Tuning a nanobody against a bacterial VapC toxin

The target is a bacterial VapC family toxin, the toxic partner in a type II toxin-antitoxin system. The site is a mostly helical surface, with a hydrophobic patch bordered by polar and acidic side chains. The binder is a 121-residue nanobody.

Target sequence: MKDRVLIDTDIVLLIQRGNVIATNYALDYIATFDRLSFTELTWYEIVRGYRISGVYQQLDTFESFCQNCDILSLDRKSLDCAANIYADLRKCGELIGEVDILIAGIAIANGMGVATGNVKHFARINGLHVENWAL

Starting nanobody: QVQLVESGGGLVQAGGSLRLSCAASGFTFPPLVIWWYRQAPGKEREWVAAISVVFDLKWYADSVKGRFTISRDNAKNTVYLQMNSLKPEDTAVYYCNVETKTPRRELEDYWGQGTQVTVSA

The predicted pose of the binder on its target:
């Protein structure tokens, strides 16, 4: 039985580049759930990167890709989940990056896991299902 | 009944061009990705180009980038591979492969029978 997941920024970029492993995971997921999901934070990270490099064709391609995805918002419920994650990780001395905490907050608020190539960071979060789509 | 029919192969001199077609029919669900693969004698099958319908993306292997162009005619459910600046190394049987979902919501793929491309020096 497959789990619903948000895909992390690194996985979205791998799909954009035609990475065989990440693409196969994504297609298998879409066969079950119809659409990929990621966050507005991932959108922001990718768009700012393309604007720095000035690759407007890739930006247009990315916007077209986004129309076929569910892009989840950073709302008050997600922020509450993220604040709990932050507090837990800080108390244990195991903090991860703030963007990763926010993405995890969105995932938990929506009853979803996270697909990433950076499993070690997300694995620190209790109760979060994590999948590696880069291997 | 699912059918994939490749056409457009043939014999061409180095530097020449060919356009391959893959006509698809009989699918219950629309294709997710359509791949072009090739297999040279004594070698493993390798992908060369793909069009992702579900992501609206096109991908090319490094060995063909800038020379091959993939395109799709949605109305005819046909995918094309325009092959320019052909080299003897491009000699192979070219196959189309379609990935789609099943009614059980699983990923499944289908292969055509292939079309021969021969590039003479």
């Amino acid at each position: 039985m497959k789990d619903r997941v948000l895909i992390d920024t690194d996985i979205v970029l791998l799909i954009q580049r035609g990475n065989v492993i990440a693409t196969n995971y994504a297609l298998d997921y879409i066969a079950t759930f119809d659409r990929l999901s990621f966050t507005e934070l991932t959108w922001y990270e990718i768009v700012r990167g393309y604007r720095i490099s000035g690759v407007y064709q890739q930006l247009d391609t990315f916007e077209s890709f986004c129309q076929n995805c569910d892009i989840l918002s950073l709302d008050r419920k997600s922020l509450d989940c993220a604040a709990n994650i932050y507090a837990d990780l800080r108390k244990c001395g195991e903090l991860i990056g703030e963007v990763d905490i926010l993405i995890a907050g969105i995932a938990i608020a929506n009853g979803m896991g996270v697909a990433t190539g950076n499993v070690k960071h997300f694995a620190r979060i209790n109760g979060l299902h994590v999948e590696n789509w880069a291997l | 009944q699912v059918q994939l029919v490749e056409s457009g192969g043939g014999l061409v001199q180095a530097g020449g061009s060919l356009r391959l077609s893959c006509a698809a029919s009989g699918f219950t669900f629309p294709p997710l990705v359509i791949w072009w693969y090739r297999q040279a004698p004594g070698k493993e099958r390798e992908w060369v180009a793909a069009i992702s319908v579900v992501f609206d993306l096109k991908w090319y292997a490094d060995s063909v980038k800038g020379r091959f162009t993939i395109s799709r005619d949605n109305a005819k459910n046909t995918v094309y591979l325009q092959m320019n600046s052909l080299k003897p190394e491009d000699t192979a049987v070219y196959y189309c492969n379609v990935e789609t979902k099943t009614p059980r919501r699983e990923l499944e793929d289908y292969w055509g029978q292939g079309t021969q491309v021969t590039v003479s020096a």

Numbering runs sequentially along each chain, without an antibody scheme. All structures and binding changes here are computed predictions, unconfirmed by measurement.

At the start, the binder's CDR2 sets Phe55 among target Ile15, Leu27, Ile30, Leu36 and Phe65, with Leu57 and Trp59 near target Ile15. In CDR1, Val33 meets target Leu27. In CDR3, Lys101 and Arg105 form salt bridges with target Asp34, and Leu107 lies along the helix bearing Leu27. Each variant applies swaps to the working design, meaning the best so far, and is compared with it.

Val33Ala with Phe55Leu is predicted to be a large improvement on the starting design. Ala33 still reaches target Leu27, and Leu55 keeps the phenylalanine's partners except Ile15. Binder Leu32 now meets target Ala31 and binder Trp35 settles against Val20 and Thr23, although Val54 loses its backbone hydrogen bond to target Asn68. Less bulk may let the surfaces sit closer, but this variant cannot divide the credit. It becomes the working design.

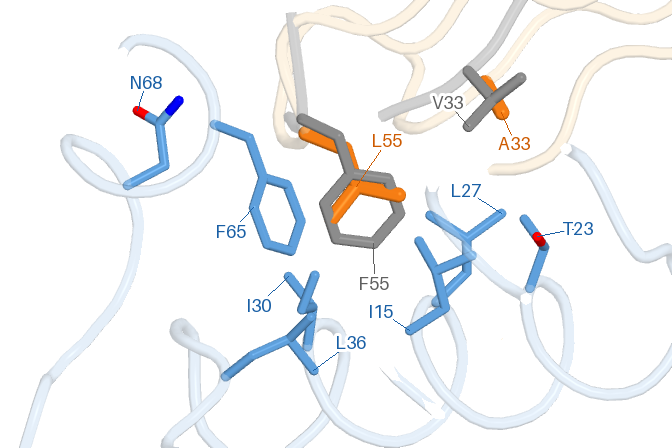
Phe55Leu and Val33Ala near target Leu27, Ile30 and Phe65, with old side chains gray, new ones orange and target residues blue. Only one of the repeated predictions is pictured each time, with dashes for its possible hydrogen bonds; the text follows the consensus of the predictions, so the two can differ.

Per the model, binding after Lys58Ile and Thr102Ser moves upward. Neither position, in CDR2 and CDR3 respectively, touches the target consistently before or after. The backbone of binder Leu107 gains a hydrogen bond to target Asp28, while Ala33 eases away from Leu27. The benefit is presumably indirect, and both swaps are carried forward.

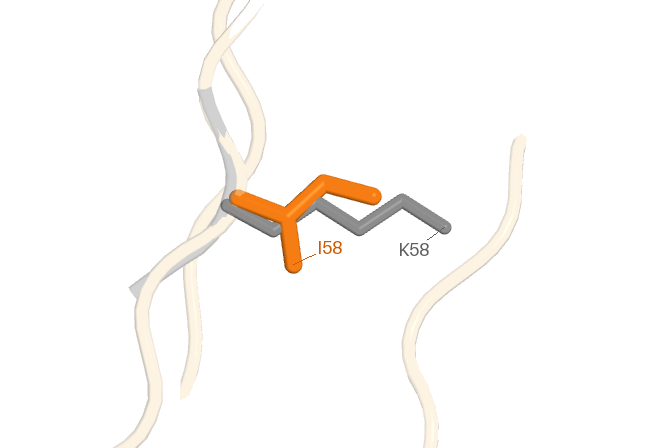
Lys58Ile, with no target residue near enough to draw.

Should the binder carry Ala33Val, its predicted affinity falls sharply. Valine presses against target Leu27, which alanine only grazes, and binder Leu107 gains contact with Ala31. But binder Trp35 loses target Val20, Leu55 loses Leu27, and Trp59 loses its hydrogen bond to the Gln16 backbone. The branched side chain seems to act as a wedge, improving its own contact at its neighbors' expense. Ala33 stays.

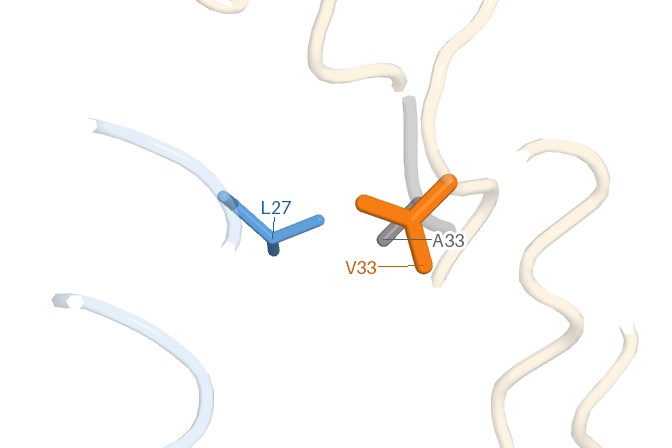
Ala33Val beside target Leu27.

The computed effect of Leu32Ser on binding is strongly detrimental. This CDR1 leucine only skims target Leu27, Ile30 and Ala31, yet with serine the model cannot place the binder reliably. Leucine may shield the edge of the hydrophobic patch or support its own loop, jobs a small polar residue would do poorly. The swap is dropped.

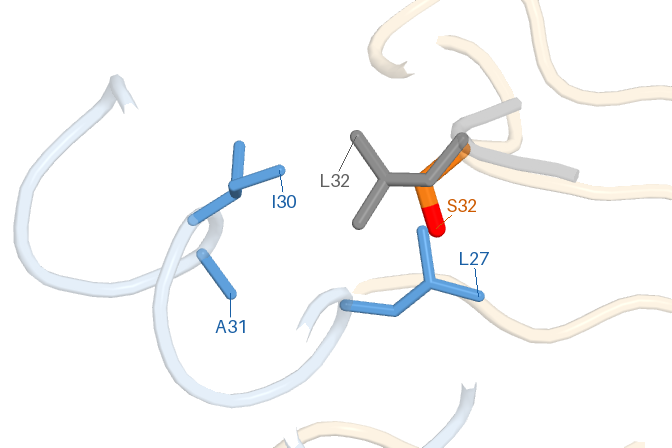
Leu32Ser with target Leu27, Ile30 and Ala31.

The Leu107Phe variant is modelled to bind much less tightly than the working design. Leucine lies against target Leu27 and Asp28, with its backbone bonded to Asp28. With phenylalanine the binding pose shifts, and the ring merely brushes target Val99. Binder Asp56 and Arg105 also stop nestling against target Ser64 and Thr32. The ring probably does not fit the leucine's space, so Leu107 remains.

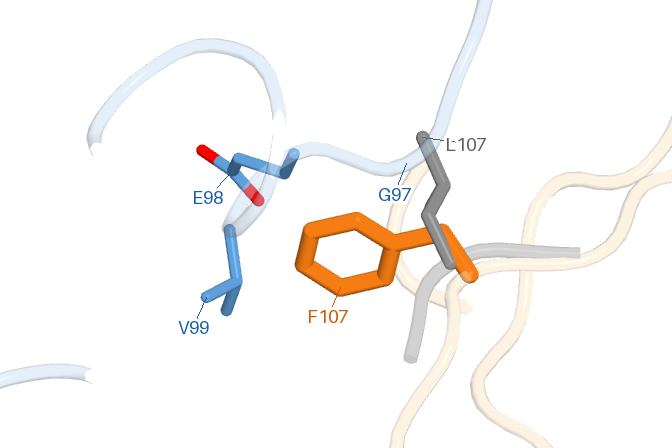
Leu107Phe near target Gly97, Glu98 and Val99, with the old binder laid onto the new pose.

Leu55Met with Leu107Pro comes out as a large predicted regression. No dependable binding arrangement emerges, so there are no new contacts to read. Methionine puts a longer, more flexible chain where leucine meets target Leu27, Ile30 and Phe65. Proline stiffens CDR3 and lacks the backbone NH that could donate a hydrogen bond to target Asp28. Either could be responsible, and neither is kept.

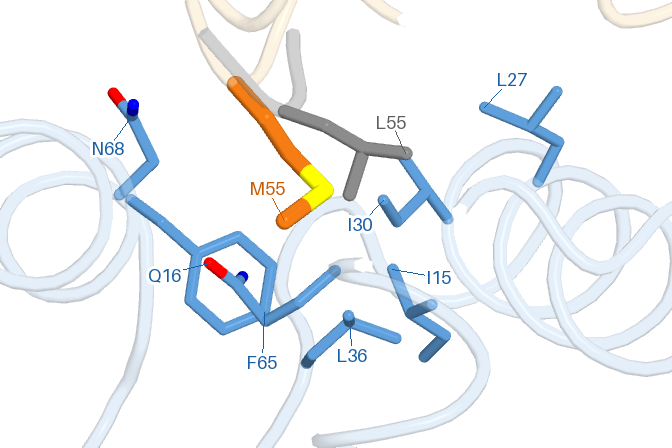
Leu55Met among target Leu27, Ile30 and Phe65, with the variant laid onto the earlier design's pose.

After Ala33Val and Leu55Phe, modelled binding moves steeply downward. These restore the starting residues. Phe55 adds target Ile15 and Leu36 to the leucine's partners and Val33 leans on Leu27, but binder Trp35 loses Val20 and Thr23, and Trp59 loses Arg17. Since Val33 alone is already costly, this says little about phenylalanine itself. The working design is unchanged.

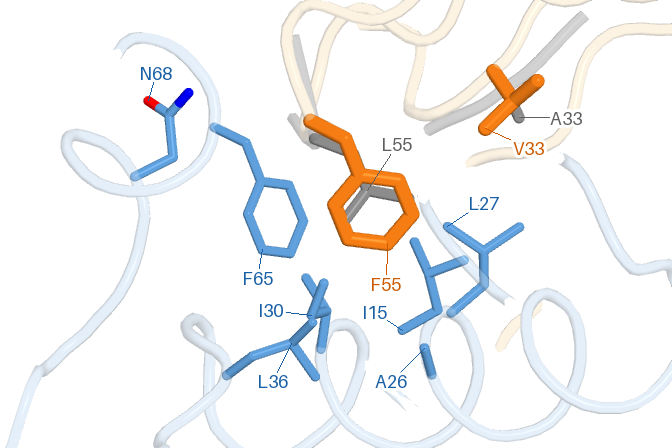
Leu55Phe and Ala33Val near target Ile15, Leu27, Ile30, Leu36 and Phe65.

If the binder carries Leu107Gln, its affinity is expected to fall a long way. Glutamine still lies against target Leu27 and Asp28, but the backbone hydrogen bond goes. Binder Leu32 gains contact with target Leu27, while Trp35 loses Val20 and Trp59 loses both Arg17 and its bond to Gln16. With the phenylalanine result, this suggests that position 107 needs leucine's shape as well as its hydrophobicity. Leucine is retained.

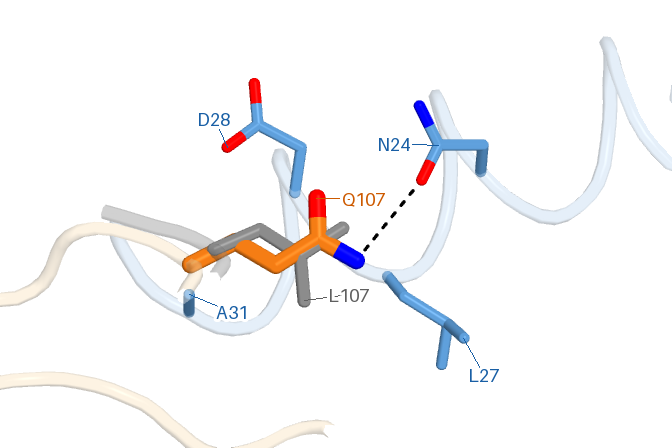
Leu107Gln beside target Asn24, Leu27, Asp28 and Ala31.

The predicted effect of Leu57Ser with Arg105Leu is severely detrimental. In the working design, Leu57 covers target Ile15, Gln16 and Phe65, while Arg105 hydrogen-bonds with Thr32 and pairs with Asp34. The variant finds no convincing placement. Serine gives up hydrophobic surface and leucine gives up the positive charge, so both are plausible causes. Both are discarded.

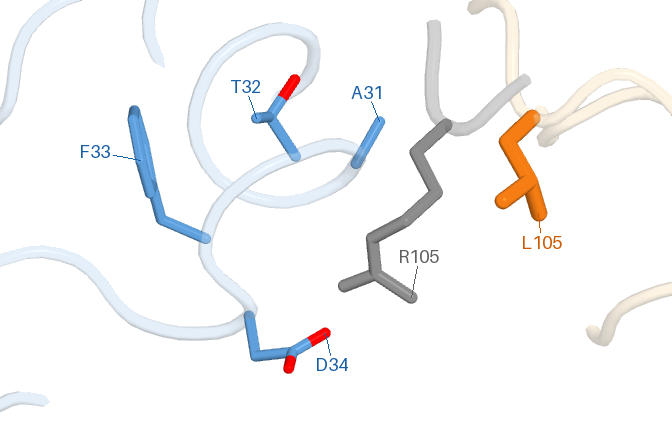
Arg105Leu near target Thr32 and Asp34, with the variant laid onto the earlier design's pose.

The Asp109Ser variant is predicted to bind more tightly than the working design. Neither residue at this CDR3 position makes a lasting target contact, and the only gain is binder Ala33 resting against target Leu27 again. Removing a negative charge might help near an acidic surface, or alter the loop's shape, but the contacts don't settle it. Ser109 joins the working design.

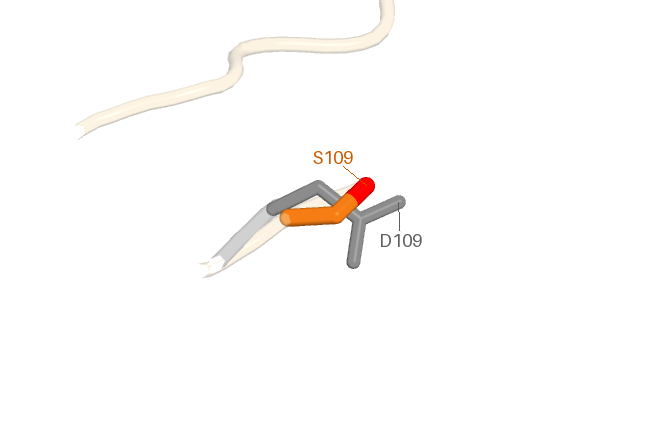
Asp109Ser, with no target residue within drawing range.

Lys101Arg registers as essentially no change in predicted binding. Arginine keeps the lysine's contact with target Ala31 and salt bridge to Asp34, and adds hydrogen bonds to the backbone of Ile30 and Ala31. Such bonds may simply replace bonds to water, leaving the shared positive charge as the useful feature. Lys101 stays.

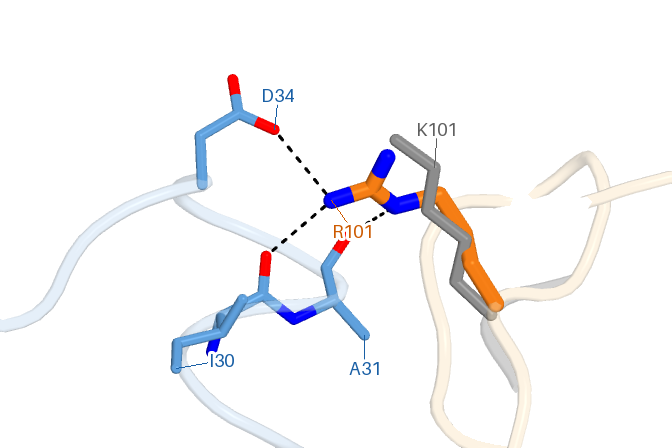
Lys101Arg with target Ile30, Ala31 and Asp34.

With Ile34Thr and Asp56Gly, computed binding moves neither up nor down to any clear degree. Binder position 34, in CDR1, stays clear of the target either way. Gly56 trades the aspartate's contact with target Ser64 for a backbone hydrogen bond to it, and binder Trp59 loses Arg17. Both positions look tolerant, unless their effects cancel. The pair is not adopted.

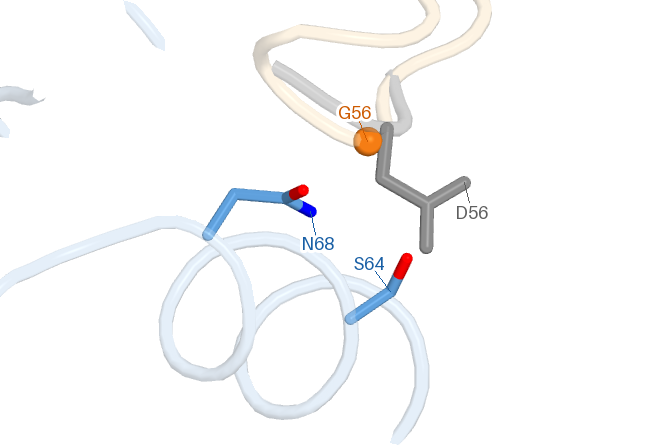
Asp56Gly near target Ser64 and Asn68.

Should the binder take Leu55Thr and Glu99Gly, its modelled affinity drops greatly. The shorter, more polar threonine keeps target Phe65 but no longer reaches Leu27 or Ile30. Glycine removes the glutamate's faint touch on target Asn24 and Leu27 and may loosen CDR3. Binder Trp35 also loses Val20, and Asp56 loses Ser64. An underfilled hydrophobic patch is a reasonable suspect, though the swaps are not separated. Neither goes forward.

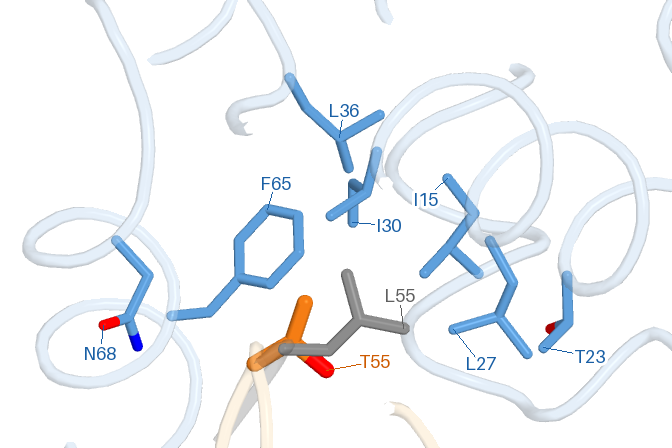
Leu55Thr among target Leu27, Ile30 and Phe65.

The effect of Leu32Val with Ser52Val is predicted to be heavily detrimental. Val32 keeps target Leu27 but falls short of Ala31, while Val52 in CDR2 only brushes Thr23 and Leu27. Binder Leu107 picks up Ala31, but Ala33 loses Leu27 and Trp35 loses Val20 and Thr23. Shorter reach at 32 or added bulk at 52 could each upset the fit, and the working design stands.

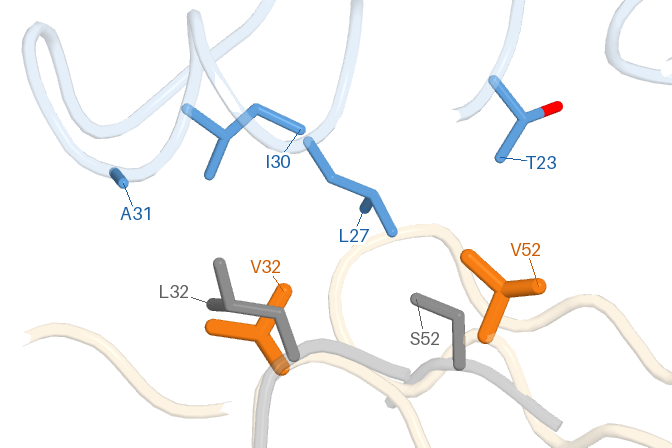
Leu32Val and Ser52Val near target Thr23, Leu27, Ile30 and Ala31.

The variant with Trp59Tyr and Lys101Ile is expected to bind far less tightly than the working design. Trp59 normally hydrogen-bonds to the backbone of target Ile15 and Gln16 and lies across Arg17, Gly18 and Thr23, while Lys101 pairs with Asp34. After the swaps, the model settles on no trustworthy complex. Tyrosine is smaller and places its donor differently, and isoleucine cannot form a salt bridge, so either might explain it. Both are left out.

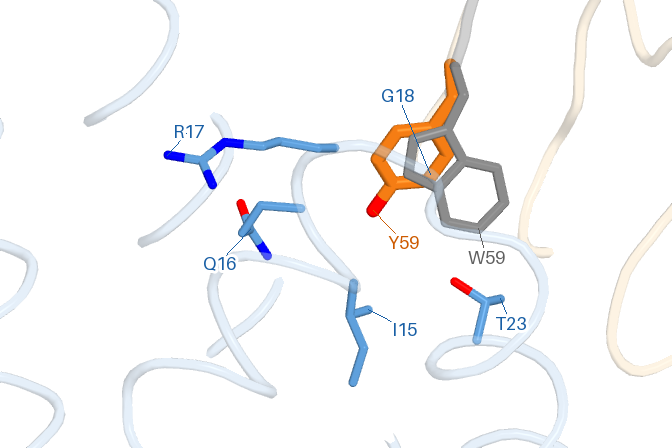
Trp59Tyr near target Ile15, Gln16, Arg17, Gly18 and Thr23, with the variant laid onto the earlier design's pose.

The best design overall carries Val33Ala, Phe55Leu, Lys58Ile, Thr102Ser and Asp109Ser. It is predicted to bind far better than the start, with a confidently modelled interface.

Final nanobody: QVQLVESGGGLVQAGGSLRLSCAASGFTFPPLAIWWYRQAPGKEREWVAAISVVLDLIWYADSVKGRFTISRDNAKNTVYLQMNSLKPEDTAVYYCNVETKSPRRELESYWGQGTQVTVSA

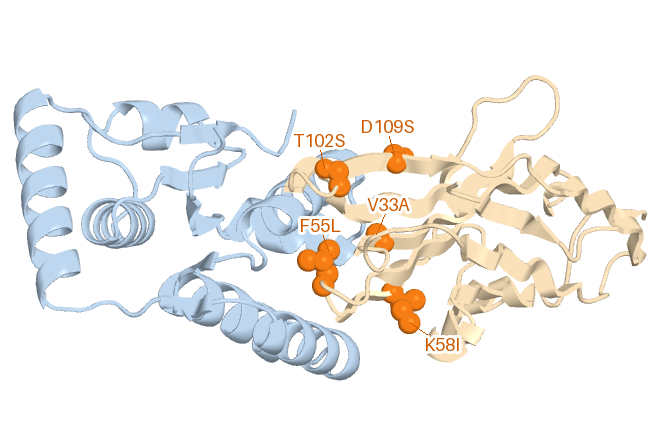
The whole final complex, with the target pale blue, the binder pale orange and side chains that differ from the start as orange spheres.

For this target, the predictions favor snug aliphatic cover around its Leu27, Ile30 and Phe65, supplied by binder leucines at 32, 55, 57 and 107 and a small alanine at 33. Single swaps support the choices at 32, 33 and 107, while the evidence for 55 and 57 comes from pairs. On one flank, the favored design lays Trp35 and framework Trp47 against target Val20, with Trp59 bonded to the backbone of Ile15 and Gln16. On the other, it offers target Asp34 positive charges from Arg105 and either lysine or arginine at 101.

The predictions argue against branching at binder position 33, a small polar residue at 32, and an aromatic ring or amide at 107. Watch the whole interface too: every variant that pulls binder Trp35 off target Val20 fares much worse in the model, even when the swapped residue gains contacts of its own.